Mutating a helical minibinder against nitric oxide dioxygenase

A site that mixes hydrophobic side chains, exposed backbone and charged groups poses a chemical problem: a binder must cover the greasy surface without stranding polar atoms away from water. Here the site belonged to a nitric oxide dioxygenase from Bacteroidota, and the binder was an 83-residue miniprotein that met it mainly through its second and third helices. All structures and outcomes were computed from modelled interfaces, not measured.

Target sequence: MPITFISGGVGVTPLISMLQSLSFDKPSQPLTWVHPCRNQTVHAFKEDVKSMAENNPDLSQHIFYDALTEKDEKDGVLQGPLDLNKIEAFPKESQYYICGPAGFIAQQHKELIAKGVPGDAISFEEFGPQLLNLN

Starting binder: GDDDDARRRREVLRRIRRLADALLRRVKTLSPRDAFALLRRVFRQMARLAAEVDDEEFAEEVMAMMASVWRAVQRIVRRRRRR

Modelled complex:
């Protein structure tokens, strides 16, 4: 089953951990990484995901910048804000994980439902309800 | 005021650094699978802490730190797997 990750803001960080874990455990699983941010200077994990994609042909990326330059566009970055309709090879069947602020989650959930994704295929990776104790 | 906001940001960063240090010590003895599972849990907590400040520039700073932590975990795990 393909998996699609959609992250907003600091929500990128739990999802990068899931991406790495799947790359170790299920290297043949199709993975899609969707991330909007302000511009390339605050593009968290940019080189790390690029490196994973270079080593995993089943990992695709769709990156959106609010402040898009001509060079960014030539590099394949899309004009923000995040717009799922700009993703041409949108998976017909996929599990979706959305992580970010509540408004971001609600908006992306609404867009996925409108595109015909079943509600039970959409999961939210919320920020943890309690602090970890790592003594 | 501004001093209170700066103090809050410093306190949150100290908590995030403590989580990072504990994580890096623990992953030295974990399997790759367990290390990444722990990394995910720690990242969820760090993201929650960053969100409590509700400041985009601070969130960007925290994300850069988290990327550094992530790469450190990768180095530890890869060193053990290449035996």

Round 1. When the binder took on R40H and M66A, the predicted result was improved binding, and both were kept. On helix 2, R40 had rested against target S17 and M18; histidine retained those contacts and added hydrogen bonds to S17 and the P14 backbone. On helix 3, A66 only grazed target T13, where methionine had packed, while the backbone of binder F43 gained a hydrogen bond to T13. The shorter side chains may together have allowed a closer fit.

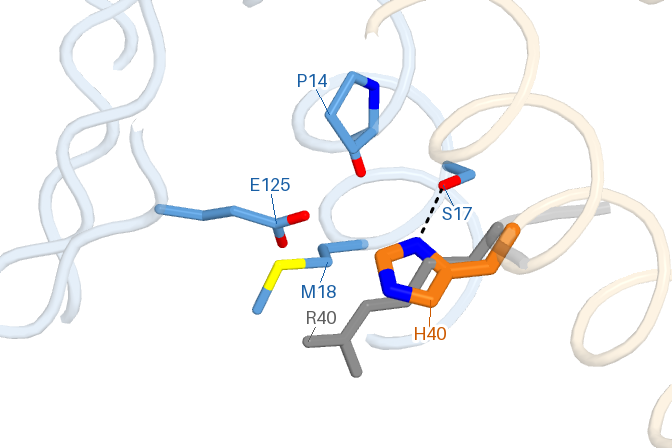
R40H beside target P14, S17 and M18, with the old side chain gray, the new one orange and target residues blue. The close-ups each come from a single predicted structure, whose polar contacts are dashed; the text follows the consensus of the predictions, so the two can differ.

Round 2. For R33F with H40Y, the prediction was that binding went down, and neither was kept. Tyrosine still covered target P14, S17 and M18 but lacked histidine's hydrogen bonds, and binder position 33 made no lasting contact either way. Tyrosine's greater length may have fitted poorly, although R33F could have contributed.

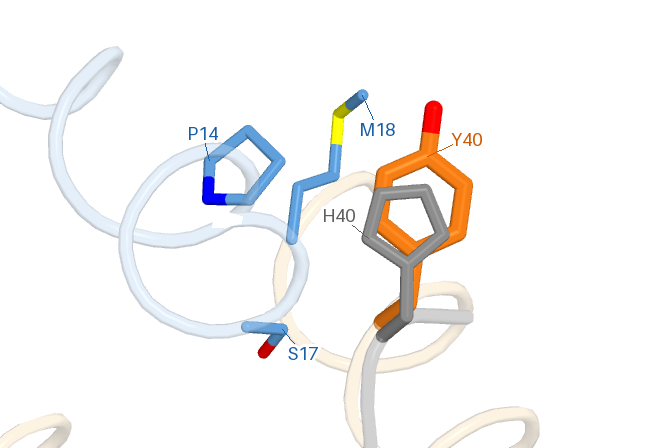
H40Y beside target P14, S17 and M18.

Round 3. Versus the best design so far, F43D with M63R was predicted to bind far worse. Binder F43 had lain against target T13, I16 and F45, and binder M63 against G9, V10, V12 and A44. The variant could not be placed reliably, plausibly because burying charges on these largely nonpolar patches was costly.

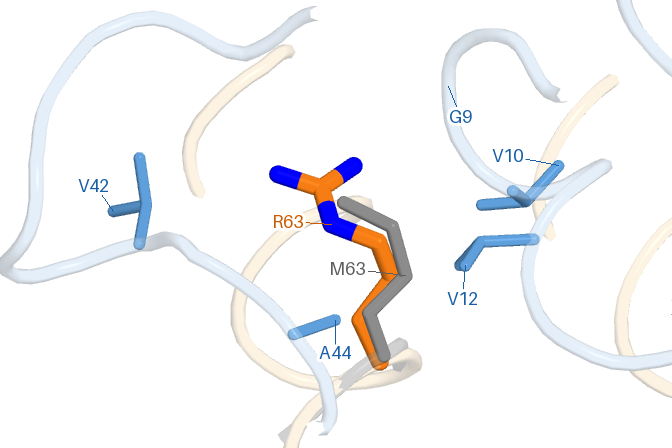
M63R near target G9, V10, V12 and A44.

Round 4. With F43H and Q74S, the modelled result was a large loss of binding. H43 hydrogen-bonded to target S17 and the T13 backbone but gave up I16 and F45, while S74 lost a faint contact with target Q20. The new hydrogen bonds apparently could not replace hydrophobic packing.

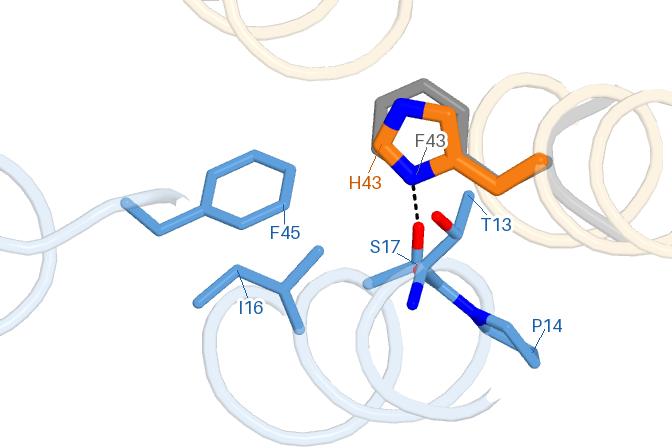
F43H among target T13, I16, S17 and F45.

Round 5. The computed call for R33Q, F43K and R48S was that binding fell sharply. No dependable arrangement emerged. Lysine put a charge in place of the well-packed ring of binder F43, and serine removed an arginine that had paired with target E125 and touched F127; either could have mattered.

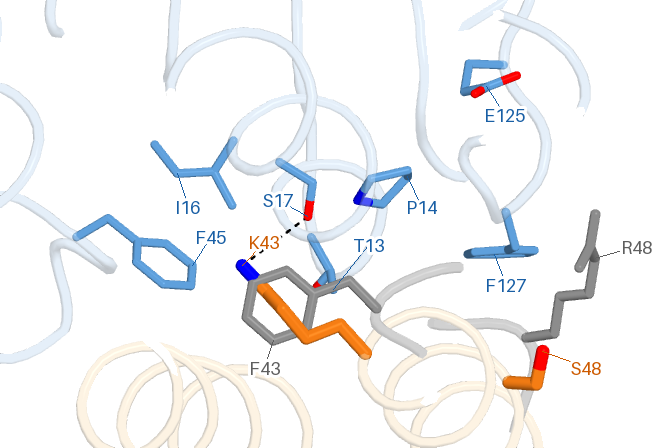
F43K and R48S with target T13, I16, E125 and F127.

Round 6. Against the best design so far, E60I with A66G was expected to bind about equally well, and the pair was not adopted. On helix 3, I60 kept contact with target V42 but lost the salt bridge to R38, and G66 slipped away from target T13. That salt bridge therefore seemed dispensable.

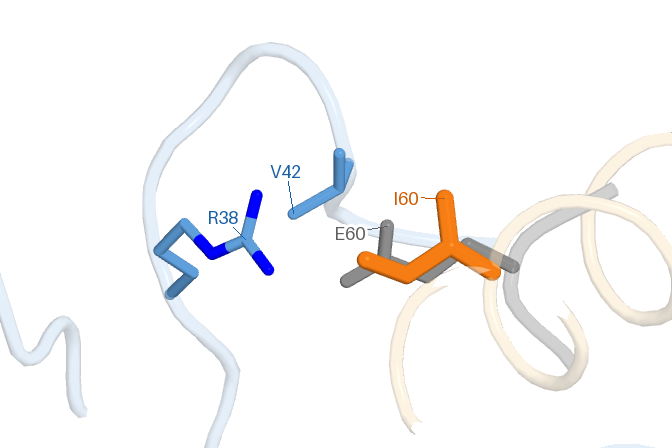
E60I beside target R38 and V42.

Round 7. Giving the binder F43T and E56D produced a predicted loss of binding. The small threonine merely brushed target T13, and D56 lost a marginal contact with target R38. Binder H40, A50 and W70 also shed contacts, suggesting that the phenyl ring had helped seat the wider interface.

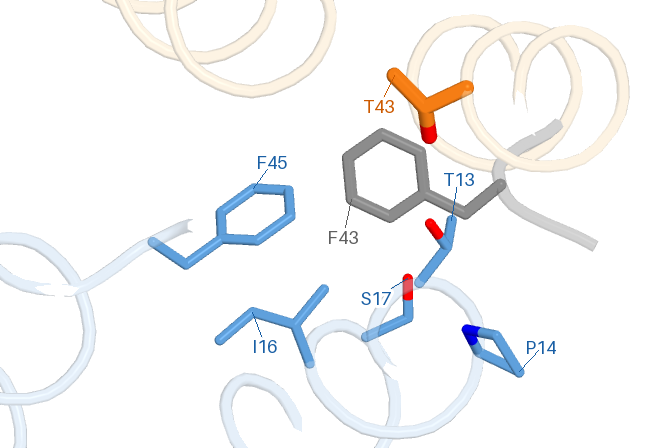
F43T among target T13, I16 and F45.

Round 8. For L39F with E60R, the forecast was that binding dropped steeply, and the complex had no trustworthy model. Arginine replaced the partner of target R38 with a like charge, so repulsion was a reasonable explanation. Binder L39 had made no stable target contact, but a larger ring there might have disturbed the binder's own packing.

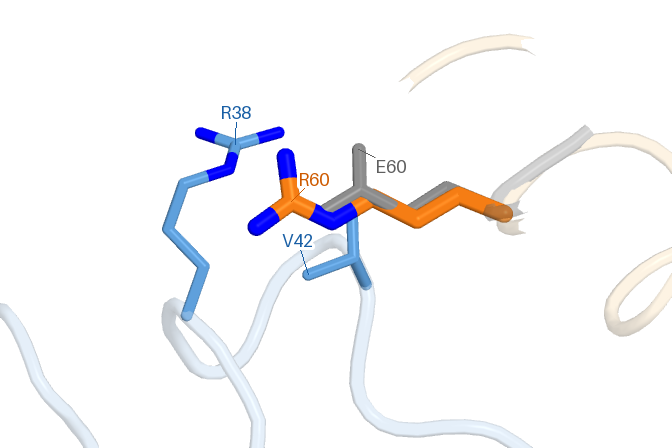
E60R near target R38 and V42, with the variant laid onto the earlier design's pose.

Round 9. Compared with the best design so far, F36M with F43R was computed to bind far worse. Binder F36 had leaned on target Q20, but the variant's placement was too uncertain to assign new contacts. As with aspartate and lysine, a charge at binder position 43 probably suited target I16 and F45 badly.

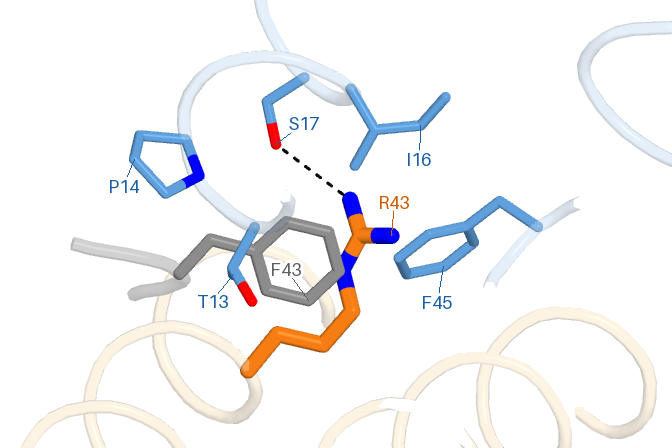
F43R near target T13, I16 and F45.

Round 10. Once the binder carried R71N and Q74A, the expected result was weaker binding. On helix 3, asparagine could not keep arginine's salt bridge to target D48, and alanine no longer reached target Q20. Leaving D48 without a positive partner was a likely cost.

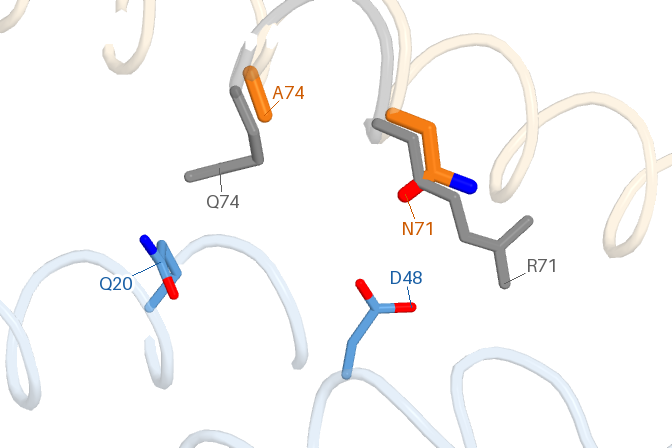
R71N and Q74A beside target Q20 and D48.

Round 11. The prediction for P32Q with W70F was that binding went up, and both were carried forward. Q32 on helix 2 reached target F24, where proline had made no consistent contact. F70 on helix 3 covered the same target residues as tryptophan had: I16, Q20, F45, D48 and M52. The gain could have come from the added contact, the more compact ring or both.

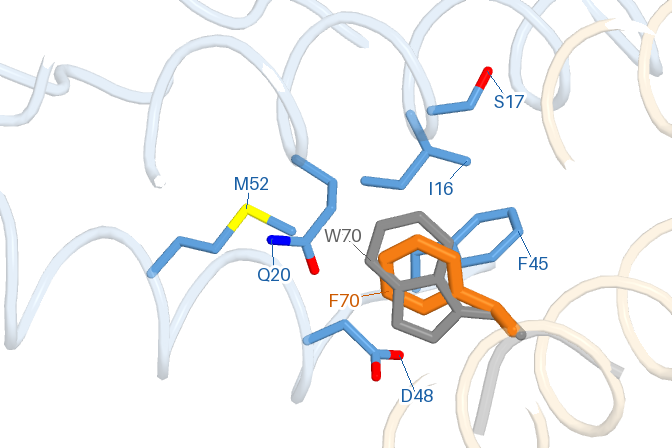
W70F among target I16, Q20, F45, D48 and M52.

Round 12. Versus the best design so far, a variant with E56L, E60D and A66S was predicted to bind similarly and was set aside. L56 still skimmed target R38, D60 preserved the contacts with R38 and V42, and S66 settled against target T13. The interface chemistry had changed little.

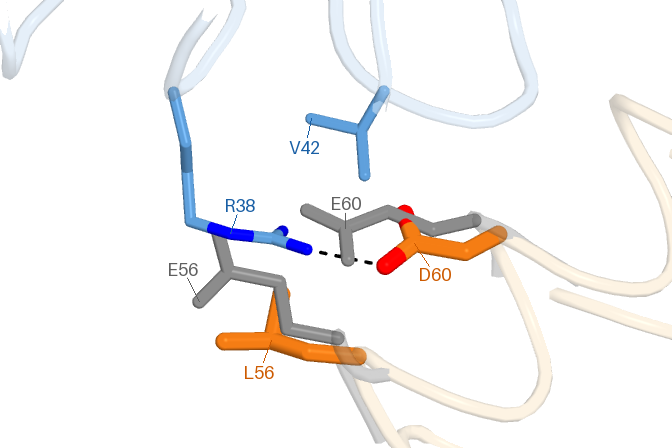
E60D and E56L beside target R38 and V42.

Round 13. When the binder took on A51G, M63I and Q74K, modelled binding improved, and all three were kept. Branched I63 held target G9, V10 and V12 while releasing A44. G51 traded packing against target F127 for light contact with V10 and the F127 to P129 loop. K74 gave up a hydrogen bond to target Q20 and took over the D48 salt bridge from binder R71. No single mutation could be credited.

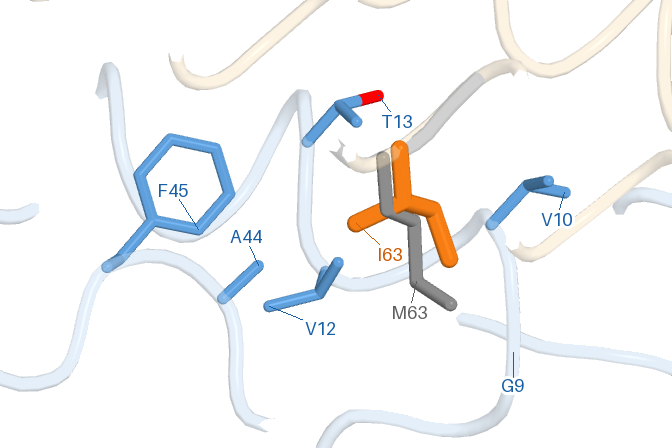
M63I among target G9, V10, V12 and A44.

Round 14. The computed call for F36Y with A59Q was that binding stayed flat, so neither was retained. Y36 kept target Q20 but lost F24, Q59 pressed more closely on target V10, and binder I63 left target G9. These changes may have cancelled.

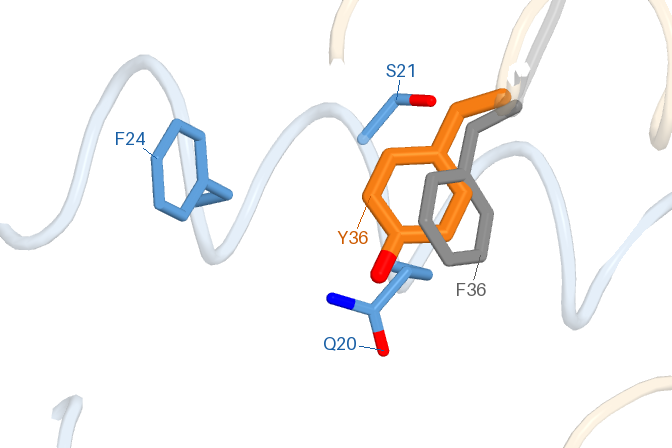
F36Y beside target Q20, S21 and F24.

Round 15. Against the best design so far, F36L with I63Y was expected to bind far worse. L36 kept target F24 but lost Q20, while Y63 reached target A44 and hydrogen-bonded to the backbone of G9 and V10. The contacts did not explain so large a loss, though tyrosine may have crowded that loop.

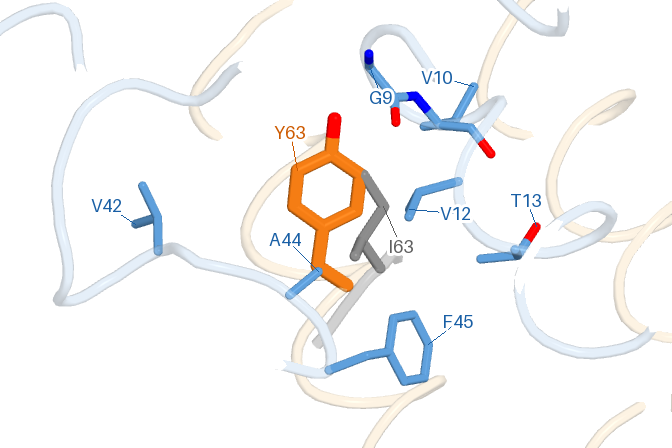
I63Y among target G9, V10, V12 and A44.

Round 16. With F36Y and E52A, the predicted result was essentially no change in binding, and the pair was dropped. Y36 again lost target F24, and A52 exchanged a glancing contact with target G128 for packing against L132.

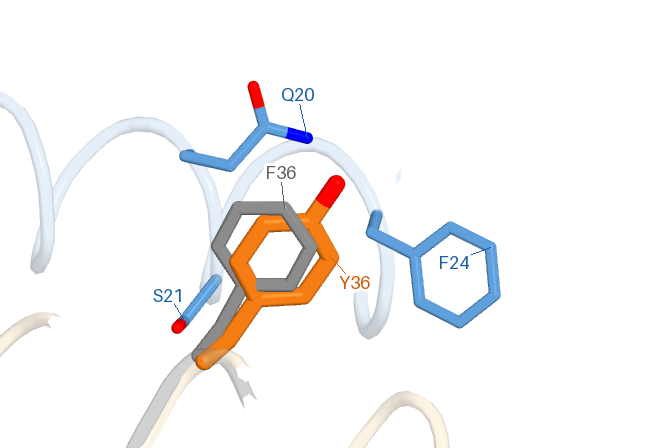
F36Y with target Q20, S21 and F24.

Round 17. For F36S with G51I, the forecast was that binding held level, and the best design so far stood. Serine lost target Q20 and F24 and only grazed S21, while I51 nestled against target V10 and G100. Either the ring at binder position 36 was dispensable or the new packing compensated.

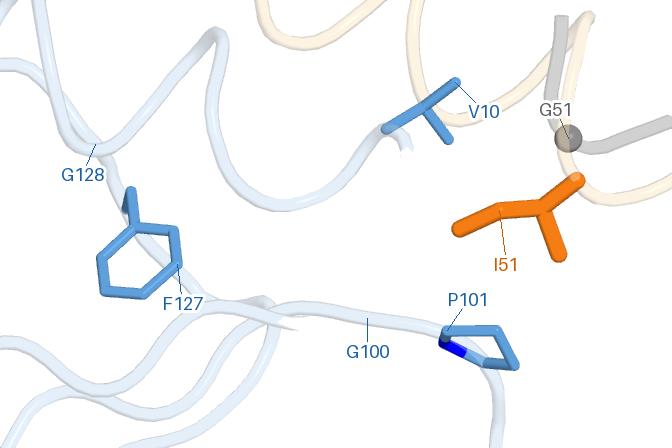
G51I near target V10, G100 and F127.

Round 18. Compared with the best design so far, F36L with L39G was computed to bind far worse. Neither new residue held a target contact, and binder F43 lost target I16. L39 had scarcely reached target S17, so glycine may have acted by loosening binder helix 2. However, F36L also appeared in round 15 and could not be excluded as a cause.

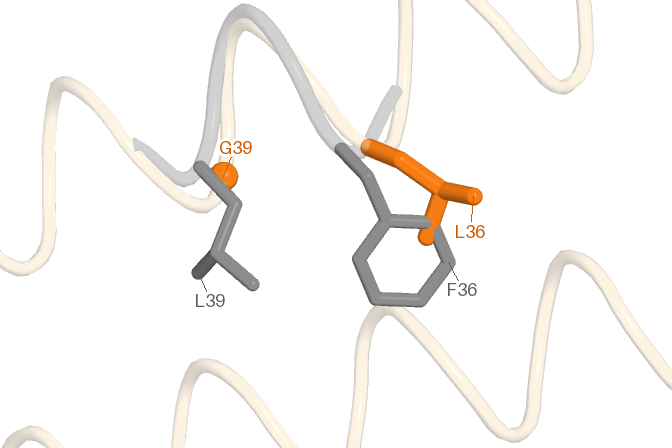
F36L and L39G, with the old binder laid onto the new pose.

Round 19. Giving the binder D3L and H40F left predicted binding about the same, and neither was adopted. Position 3, on helix 1, did not engage the target before or after. F40 covered target P14, S17 and M18 without histidine's hydrogen bonds, suggesting that a ring's fit mattered more there than those bonds.

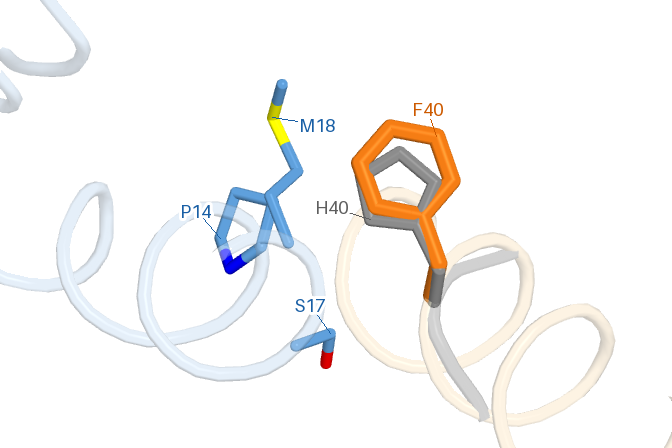
H40F beside target P14, S17 and M18.

The best design overall came from round 13 and carried P32Q, R40H, A51G, M63I, M66A, W70F and Q74K. It was predicted to bind far better than the start, with a confidently modelled interface.

Final binder: GDDDDARRRREVLRRIRRLADALLRRVKTLSQRDAFALLHRVFRQMARLAGEVDDEEFAEEVIAMAASVFRAVKRIVRRRRRR

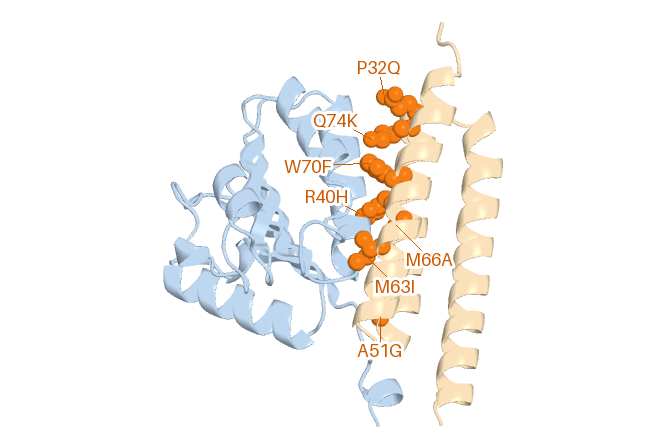
The final complex, with the target pale blue, the binder pale orange and side chains that differ from the start as orange spheres.

The predictions favored a hydrophobic center built from binder helices 2 and 3: phenylalanine at position 43 against target T13 and I16, an aliphatic side chain such as isoleucine at 63 against G9, V10 and V12, and an aromatic ring at 70 against I16, F45 and M52. Around it, they favored histidine or phenylalanine at binder position 40 over target P14, S17 and M18, a small residue at 66, and a positive charge at 71 or 74 facing target D48. Glutamine at binder position 32 may have helped by reaching target F24, and position 60 accepted an acid or isoleucine.

The changes to avoid, each tested only alongside others, were charged or polar residues at binder position 43, arginine or tyrosine at 63, tyrosine at 40, arginine at 60 opposite target R38, leucine at 36 and glycine at 39. In these models, extra hydrogen bonds appeared to be no substitute for well-fitted nonpolar side chains at the center.